Designing a nanobody against a bacterial 3D domain-containing protein

The target, a bacterial 3D domain-containing protein or possibly one domain of it: MLVMATAYSSTVWQTDDTPFVTAAGTSVRDGIIANNMLPFGTRIRIPDLYGDKIFVVEDRMHKRKGGYQIDIWFPEYWQAKNFGAQTTLIEILGG

The starting binder, a nanobody (VHH) of 113 residues: QVQLQESGGGLVQAGGSLRLSCAASGNISSTYLMGWYRQAPGKEREFVAAIFYGGKANYADSVKGRFTISRDNAKNTVYLQMNSLKPEDTAVYYCASMDSGYWGQGTQVTVSS

The predicted pose of the binder on its target:
């Protein structure tokens, strides 16, 4: 599945009023992805960017974003800032 | 935690080239997105280049066409090839794990006119 990948962080300057809580109601952590199409709990890989690392959909993006965009969580703004916008394939894992 | 060790810095004349290396050890699952940053005296640390696990790269505008970031995943090592060096490239260059927020100790690059 082809998507546009971007990055976000939980710093006050990038997120809403609850920067450390996902839309699924969980705490942010390494491996969290925001996406507007896939169910919460969906596991994915991004082989070209992250090899075998497993990510979990637990957050949503702004409502105007389509379902073919993902946002990858980072703890600090400087980590997310220079990620850029990356067109990439994702693999949706079974289960 | 990941440990990052830079090498390859030094003194070079303007127009010259240097190749920096960053060897990663320890928790290498924190090395999927790696980057180079630099800091000149009296300035803020600034982004130079980043590379994803699969080799896709981003560059600061000031270094595009002159610098090339690359990686050898079998060696857990990231490289920065710096060509056509200018005096304004003089800085301490830091390797970073952008996944985990860890930094190397830095390596000095000095470009003389």
């Amino acid at each position: 599945m082809l998507v546009m990948a971007t990055a976000y962080s939980s710093t006050v300057w990038q997120t809403d009023d609850t920067p450390f809580v996902t839309a699924a109601g969980t705490s942010v952590r390494d491996g969290i992805i925001a996406n507007n199409m896939l169910p919460f709990g969906t596991r994915i890989r991004i082989p070209d960017l992250y090899g075998d690392k497993i990510f979990v959909v637990e957050d949503r993006m702004h409502k105007r974003k389509g379902g073919y965009q993902i946002d990858i969580w980072f703890p600090e703004y400087w980590q997310a800032k220079n990620f850029g916008a990356q067109t990439t394939l994702i693999e949706i894992l079974g289960g | 935690q990941v440990q990052l060790q830079e090498s390859g810095g030094g003194l070079v004349q303007a127009g010259g080239s240097l190749r920096l290396s960053c060897a990663a050890s320890g928790n290498i699952s924190s090395t999927y997105l790696m980057g180079w940053y630099r800091q000149a005296p009296g300035k803020e640390r600034e982004f130079v280049a980043a590379i994803f696990y699969g080799g896709k790269a981003n560059y600061a505008d000031s270094v595009k066409g002159r610098f090339t970031i690359s990686r050898d995943n079998a060696k857990n090592t990231v490289y920065l090839q710096m060509n056509s060096l200018k005096p304004e490239d003089t800085a301490v260059y830091y390797c970073a794990s952008m996944d985990s927020g860890y930094w190397g100790q830095g390596t000095q690059v000095t470009v003389s006119s």

Residues are numbered sequentially along each chain, without antibody conventions. The site on the target includes helical residues (Asp48 to Tyr50, Trp78, Gln79), strand residues (Phe74, Gln86 to Thr88) and loop residues (Gly51, Lys53, Asn82 to Gly84). All structures and binding outcomes here are computational estimates, and none has been measured.

The binder's CDR2 loop lies against target residues 48 to 51 and 82 to 86, while CDR1 meets target Tyr50, Lys53 and Phe74. CDR3 and nearby framework residues gather around target Trp78 and Gln79. Each step mutates the template, meaning the best design so far, and is compared with it.

Step 1. Carrying Gly54 to Ser, the binder is probably weaker than the template. Gly54, in CDR2, makes a backbone-to-backbone hydrogen bond with target Asp48, and the serine variant has no reliably modelled pose. Serine has the same backbone bonding groups, but glycine allows closer approach and a wider range of backbone angles, which this loop may need.

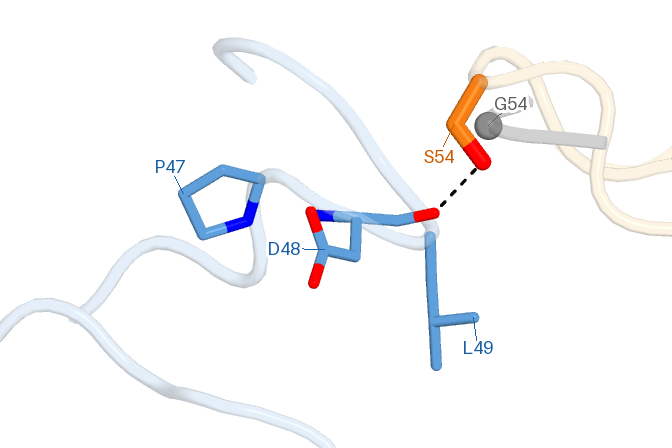
Gly54 to Ser beside target Pro47, Asp48 and Leu49, with the old residue in gray, the new in orange and the target's residues in blue. Each close-up shows one of several predicted models, with close polar atoms joined by dashes; a bond that most other predictions lack is treated as absent in the text.

Step 2. Under Tyr32 to Gly, the interface is predicted to become much weaker. This CDR1 tyrosine rests against target Tyr50 and Lys53, where a flat ring can meet both another ring and the carbon chain of a lysine. With glycine, the binder cannot be placed with confidence, plausibly because that whole side chain is gone.

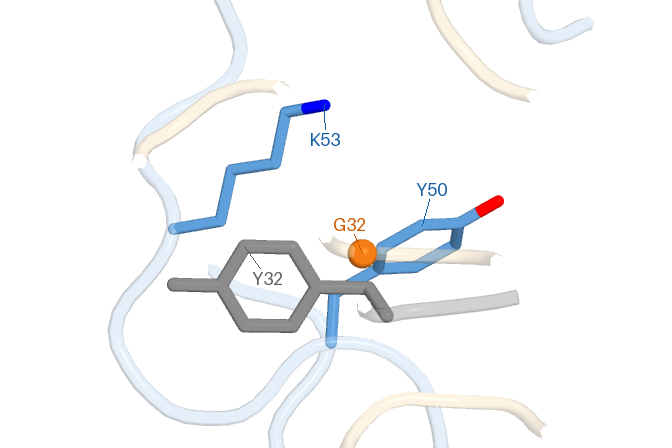
Tyr32 to Gly, with target Tyr50 and Lys53.

Step 3. My guess from the modelling is that Gly101 to Tyr greatly weakens binding. Gly101, in CDR3, only grazes target Trp78 and Gln79, and the variant finds no dependable position. Sparse contact need not mean spare room: a tyrosine could crowd the interface or distort the loop.

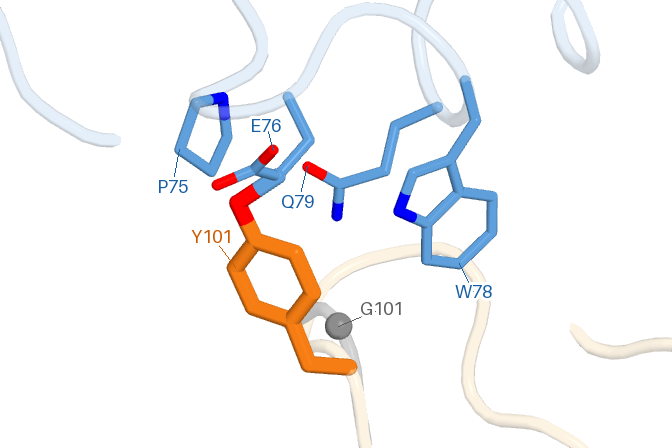
Gly101 to Tyr, near target Pro75, Glu76, Trp78 and Gln79.

Step 4. Compared with the template, the Asp99 to Phe variant ranks far lower for predicted binding. Asp99, in CDR3, hydrogen bonds to target Gln79 through its backbone, and the variant's pose is uncertain. Phenylalanine could in principle make the same bond, so the original contact does not explain the loss. A large nonpolar ring may simply fit badly here.

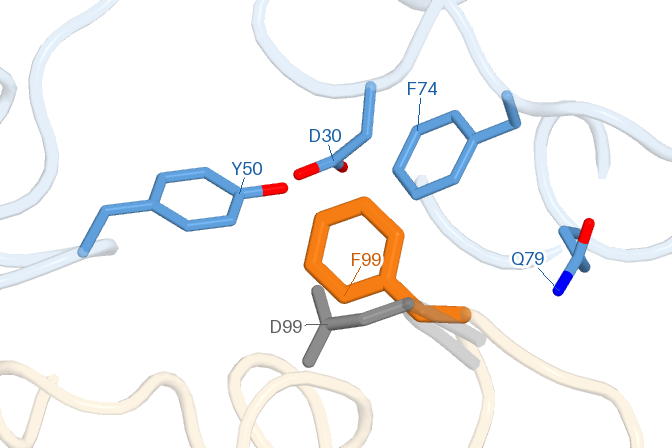
Asp99 to Phe, with target Asp30, Tyr50, Phe74 and Gln79.

Step 5. Carrying Lys56 to Ser and Asn58 to Thr, the binder is probably much weaker than the template. In CDR2, Lys56 lies against target Gln86 and hydrogen bonds to it, while Asn58 bonds to Gln86 and the backbone of target Asn82 and Phe83. No convincing complex emerges for the variant. Both replacements are polar but may lack the reach for this network, and their effects cannot be separated.

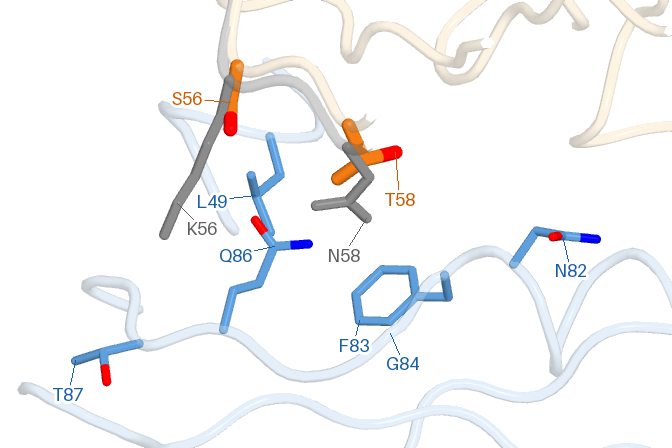
Lys56 to Ser and Asn58 to Thr, with target Leu49, Asn82, Phe83 and Gln86.

Step 6. Under Met98 to Glu, the interface is expected to weaken sharply. The backbone of Met98, in CDR3, hydrogen bonds to target Gln79, whereas the glutamate variant has no settled pose. A likely reason is that a charge placed close to target Trp78 must shed water without gaining a compensating partner.

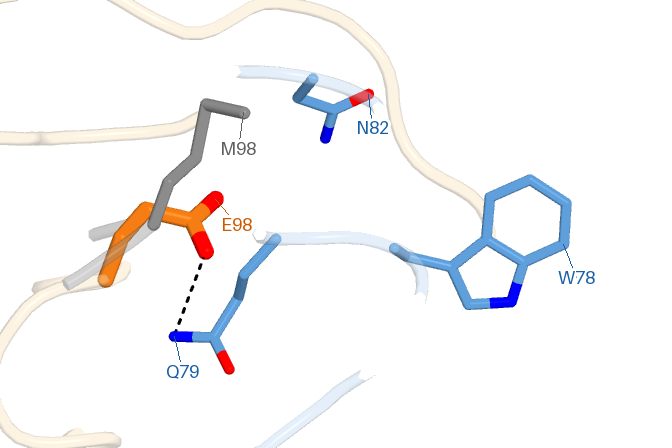
Met98 to Glu, with target Trp78, Gln79 and Asn82.

Step 7. My guess is that Gly54 to Ser together with Lys56 to Arg greatly weakens binding. In the template these positions bond to target Asp48 and Gln86 respectively, but the double mutant cannot be positioned reliably. Ser54 is already unfavorable alone, so this result says little about arginine.

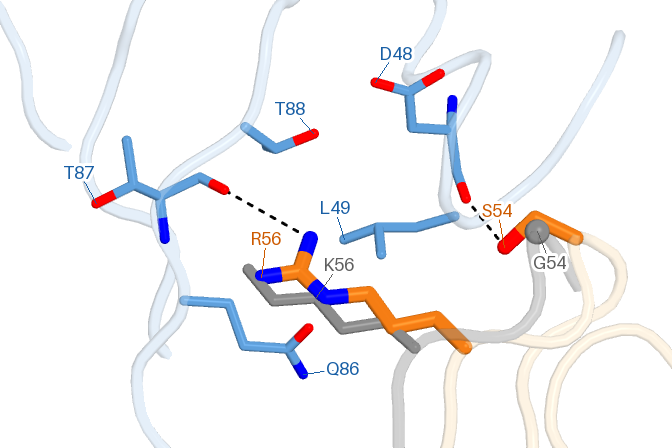
Gly54 to Ser and Lys56 to Arg, with target Asp48, Leu49, Gln86 and Thr87.

Step 8. Set against the template, the Tyr32 to Phe variant ranks far lower for predicted binding. The ring that meets target Tyr50 and Lys53 is retained, yet the pose becomes uncertain. Only the hydroxyl is missing, and it makes no identified hydrogen bond to the target, so the contacts leave this loss unexplained. Evidently a ring alone is not enough.

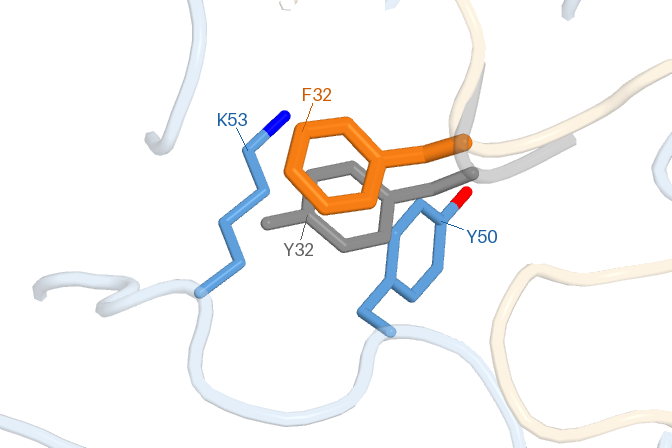
Tyr32 to Phe, with target Tyr50 and Lys53.

Step 9. Carrying Lys56 to Arg, the binder is probably stronger than the template. Arginine keeps the hydrogen bond to target Gln86, though not lysine's packing there. It also settles against target Leu49 and bonds to the backbone of target Thr87. Its longer reach and broad guanidinium group, which can donate bonds in several directions, seem to suit this strand. The result also points to Ser54 as the liability in step 7. The Arg56 variant becomes the template.

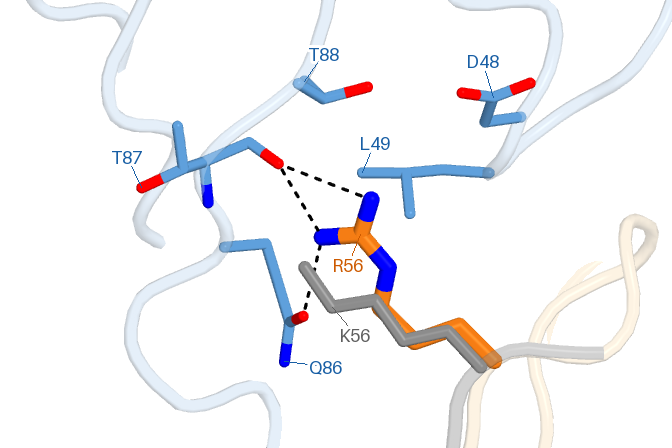
Lys56 to Arg, with target Asp48, Leu49, Gln86, Thr87 and Thr88.

Step 10. Under Tyr32 to Trp, the interface is predicted to become weaker. Tryptophan still leans on target Tyr50 and Lys53, but binder Gly54 loses its backbone bond to target Asp48. The larger ring may nudge CDR2 out of place. It fares less badly than phenylalanine did, perhaps because it shares tyrosine's combination of a ring and a polar group.

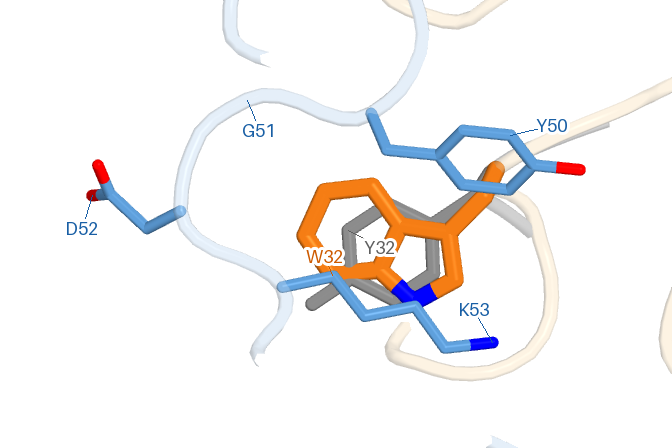
Tyr32 to Trp, with target Tyr50, Gly51, Asp52 and Lys53.

Step 11. My guess is that Gly55 to Leu leaves binding essentially unchanged. Gly55, in CDR2, just brushes target Asp48, and leucine makes no lasting contact with the target. Meanwhile binder Gly54 switches its backbone bond from target Asp48 to Leu49. With one bond traded for another and no new packing, there appears to be little to gain, and the template keeps Gly55.

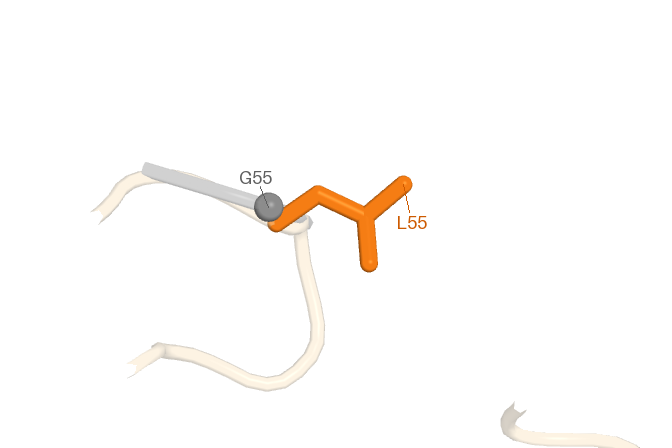
Gly55 to Leu, with no target residue close enough to be drawn.

Step 12. Relative to the template, the variant with Gly54 to Asp and Arg56 to Asp ranks far lower for predicted binding. Gly54 bonds to target Asp48, and Arg56 engages target Leu49, Gln86 and Thr87, but the variant has no trustworthy pose. Aspartate cannot supply arginine's reach or donor groups, and added negative charge may repel target Asp48. Either mutation could be responsible.

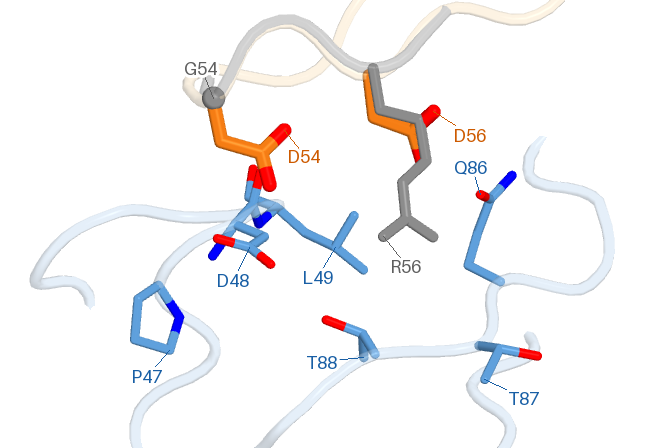
Gly54 to Asp and Arg56 to Asp, laid onto the template's pose beside target Asp48, Leu49, Gln86 and Thr87.

Step 13. Carrying Tyr32 to Leu and Phe52 to Met, the binder is probably much weaker than the template. Tyr32 covers target Tyr50 and Lys53, while Phe52, in CDR2, nestles against target Leu49, Tyr50, Phe83 and Gln86. The variant's placement is unresolved. Both replacements are hydrophobic, which suggests that shape matters too, although neither can be blamed individually.

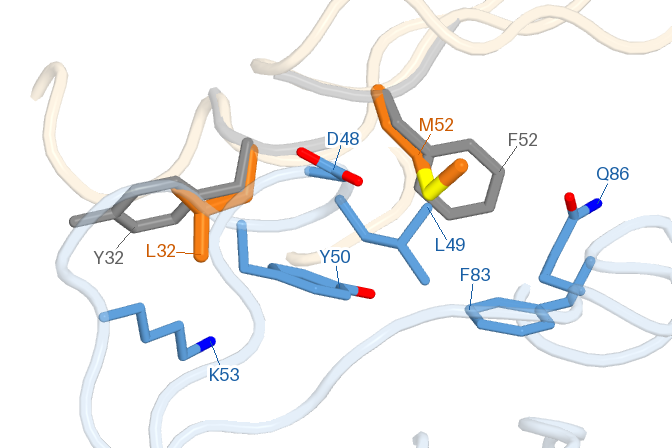
Tyr32 to Leu and Phe52 to Met, laid onto the template's pose beside target Leu49, Tyr50, Lys53, Phe83 and Gln86.

Step 14. Under Gly54 to Tyr, the interface is expected to become far weaker. In place of the backbone pairing with target Asp48, there is no well-defined complex. Taken with the serine result, this suggests that position 54 needs glycine's small size or conformational freedom.

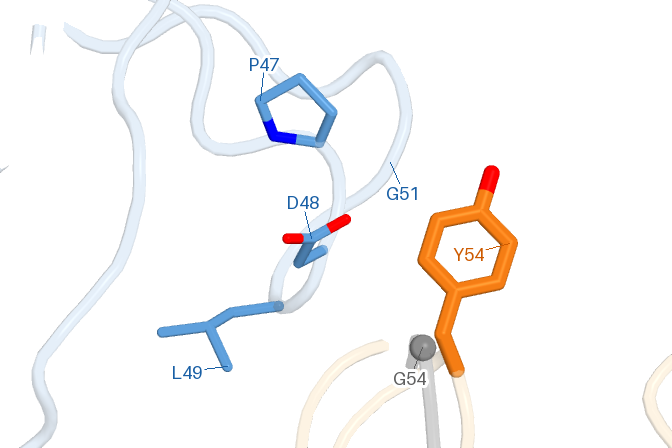
Gly54 to Tyr, with target Pro47, Asp48, Leu49 and Gly51.

Step 15. My guess is that Tyr32 to Ser severely weakens binding. Serine offers a hydroxyl but no ring to lay against target Tyr50 and Lys53, and the model cannot place the variant with assurance. Together with step 8, this suggests that neither the ring nor the hydroxyl suffices alone.

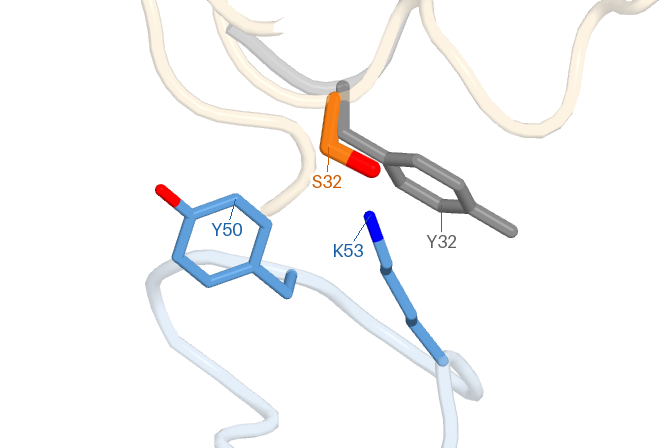
Tyr32 to Ser, with target Tyr50 and Lys53.

Step 16. Judged against the template, the variant with Gly54 to Ser and Asn58 to Lys ranks far lower for predicted binding. Gly54 normally bonds to target Asp48, and Asn58 to target Asn82, Phe83 and Gln86, but no reliable pose remains. Lysine may be a poor substitute for a compact amide that both donates and accepts hydrogen bonds. With Ser54 present, however, its own cost is unknown.

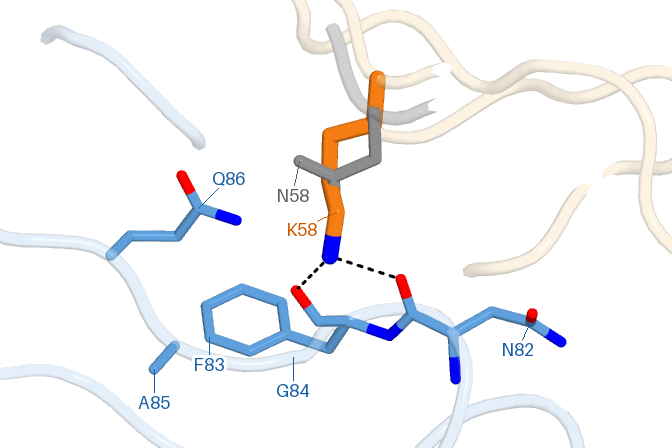
Asn58 to Lys, with target Asn82, Phe83, Gly84, Ala85 and Gln86.

Step 17. Carrying Met98 to Ile and Ser100 to Thr, the binder is probably stronger than the template. Ile98 keeps the backbone bond to target Gln79 and adds packing against both Trp78 and Gln79. Thr100, like the serine before it, hardly meets Gln79. Elsewhere, binder Asp99 gains a hydrogen bond to target Tyr50, and binder Leu33 loses contact with target Phe74. Both new residues branch at the beta carbon and may stiffen CDR3. Isoleucine's nonpolar surface is also a plausible match for Trp78, but neither mutation is tested alone, so the credit belongs to the pair. Both enter the template.

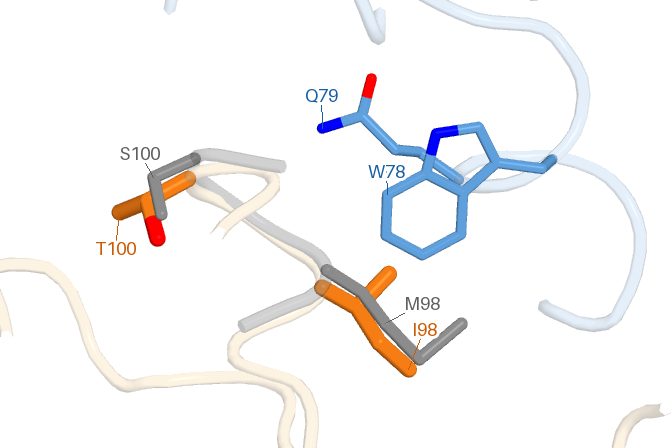
Met98 to Ile and Ser100 to Thr, with target Trp78 and Gln79.

Step 18. Under Phe52 to Ser and Thr100 to Ser, the interface is predicted to become much weaker. Ser52 still touches target Leu49 and gains a bond to the backbone of target Asp48, but gives up the packing on Phe83 and Gln86. Position 100 remains marginal to Gln79. Binder Asn58 loses its bonds to target Phe83 and Gln86, and binder Ile98 comes away from Trp78. The contacts suggest that the missing ring loosens the wider interface, though the reversion at position 100 may contribute.

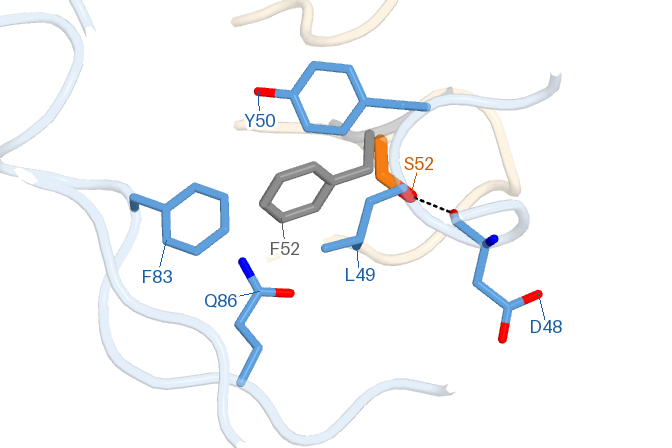
Phe52 to Ser, with target Asp48, Leu49, Tyr50, Phe83 and Gln86.

The best design overall is the template from step 17, carrying Lys56 to Arg, Met98 to Ile and Ser100 to Thr. Its predicted binding is far better than that of the starting design, and confidence in its modelled interface is moderate.

Its sequence is: QVQLQESGGGLVQAGGSLRLSCAASGNISSTYLMGWYRQAPGKEREFVAAIFYGGRANYADSVKGRFTISRDNAKNTVYLQMNSLKPEDTAVYYCASIDTGYWGQGTQVTVSS

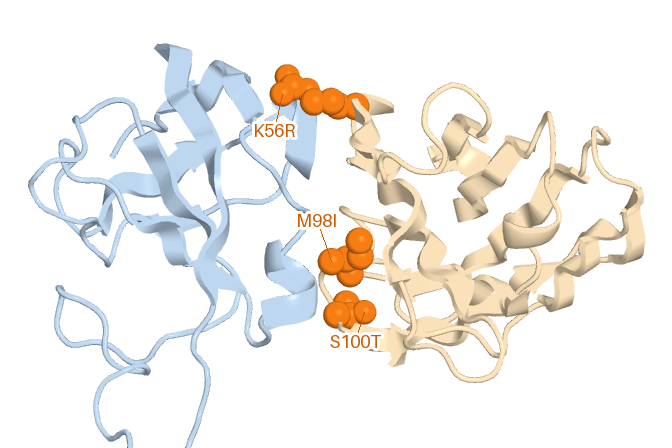
The final complex, with the target in pale blue, the binder in pale orange and the side chains that differ from the start as orange spheres.

What does this target want from a binder? Around target Asp48 to Lys53, the predictions favor tyrosine at binder position 32, an aromatic ring at 52 that also reaches target Phe83, and a close backbone fit from Tyr53 and Gly54. Along target Asn82 to Thr87, they favor hydrogen bonding from a long arginine at 56 and a compact asparagine at 58. At target Trp78 and Gln79, they favor nonpolar isoleucine at 98, paired with threonine at 100, and a small polar aspartate at 99 that can also bond to target Tyr50. Framework residues Tyr37 and Trp103 pack against target Trp78, and Phe47 against Asn82, although these positions remain untested.

The predictions argue against replacing Tyr32, adding a side chain at 54, putting glutamate at 98, or placing bulky rings at 99 or 101. Less certainly, since the mutations come in pairs, they also disfavor removing the ring at 52, shortening 56 or changing 58. Position 55 tolerates leucine but gains nothing from it.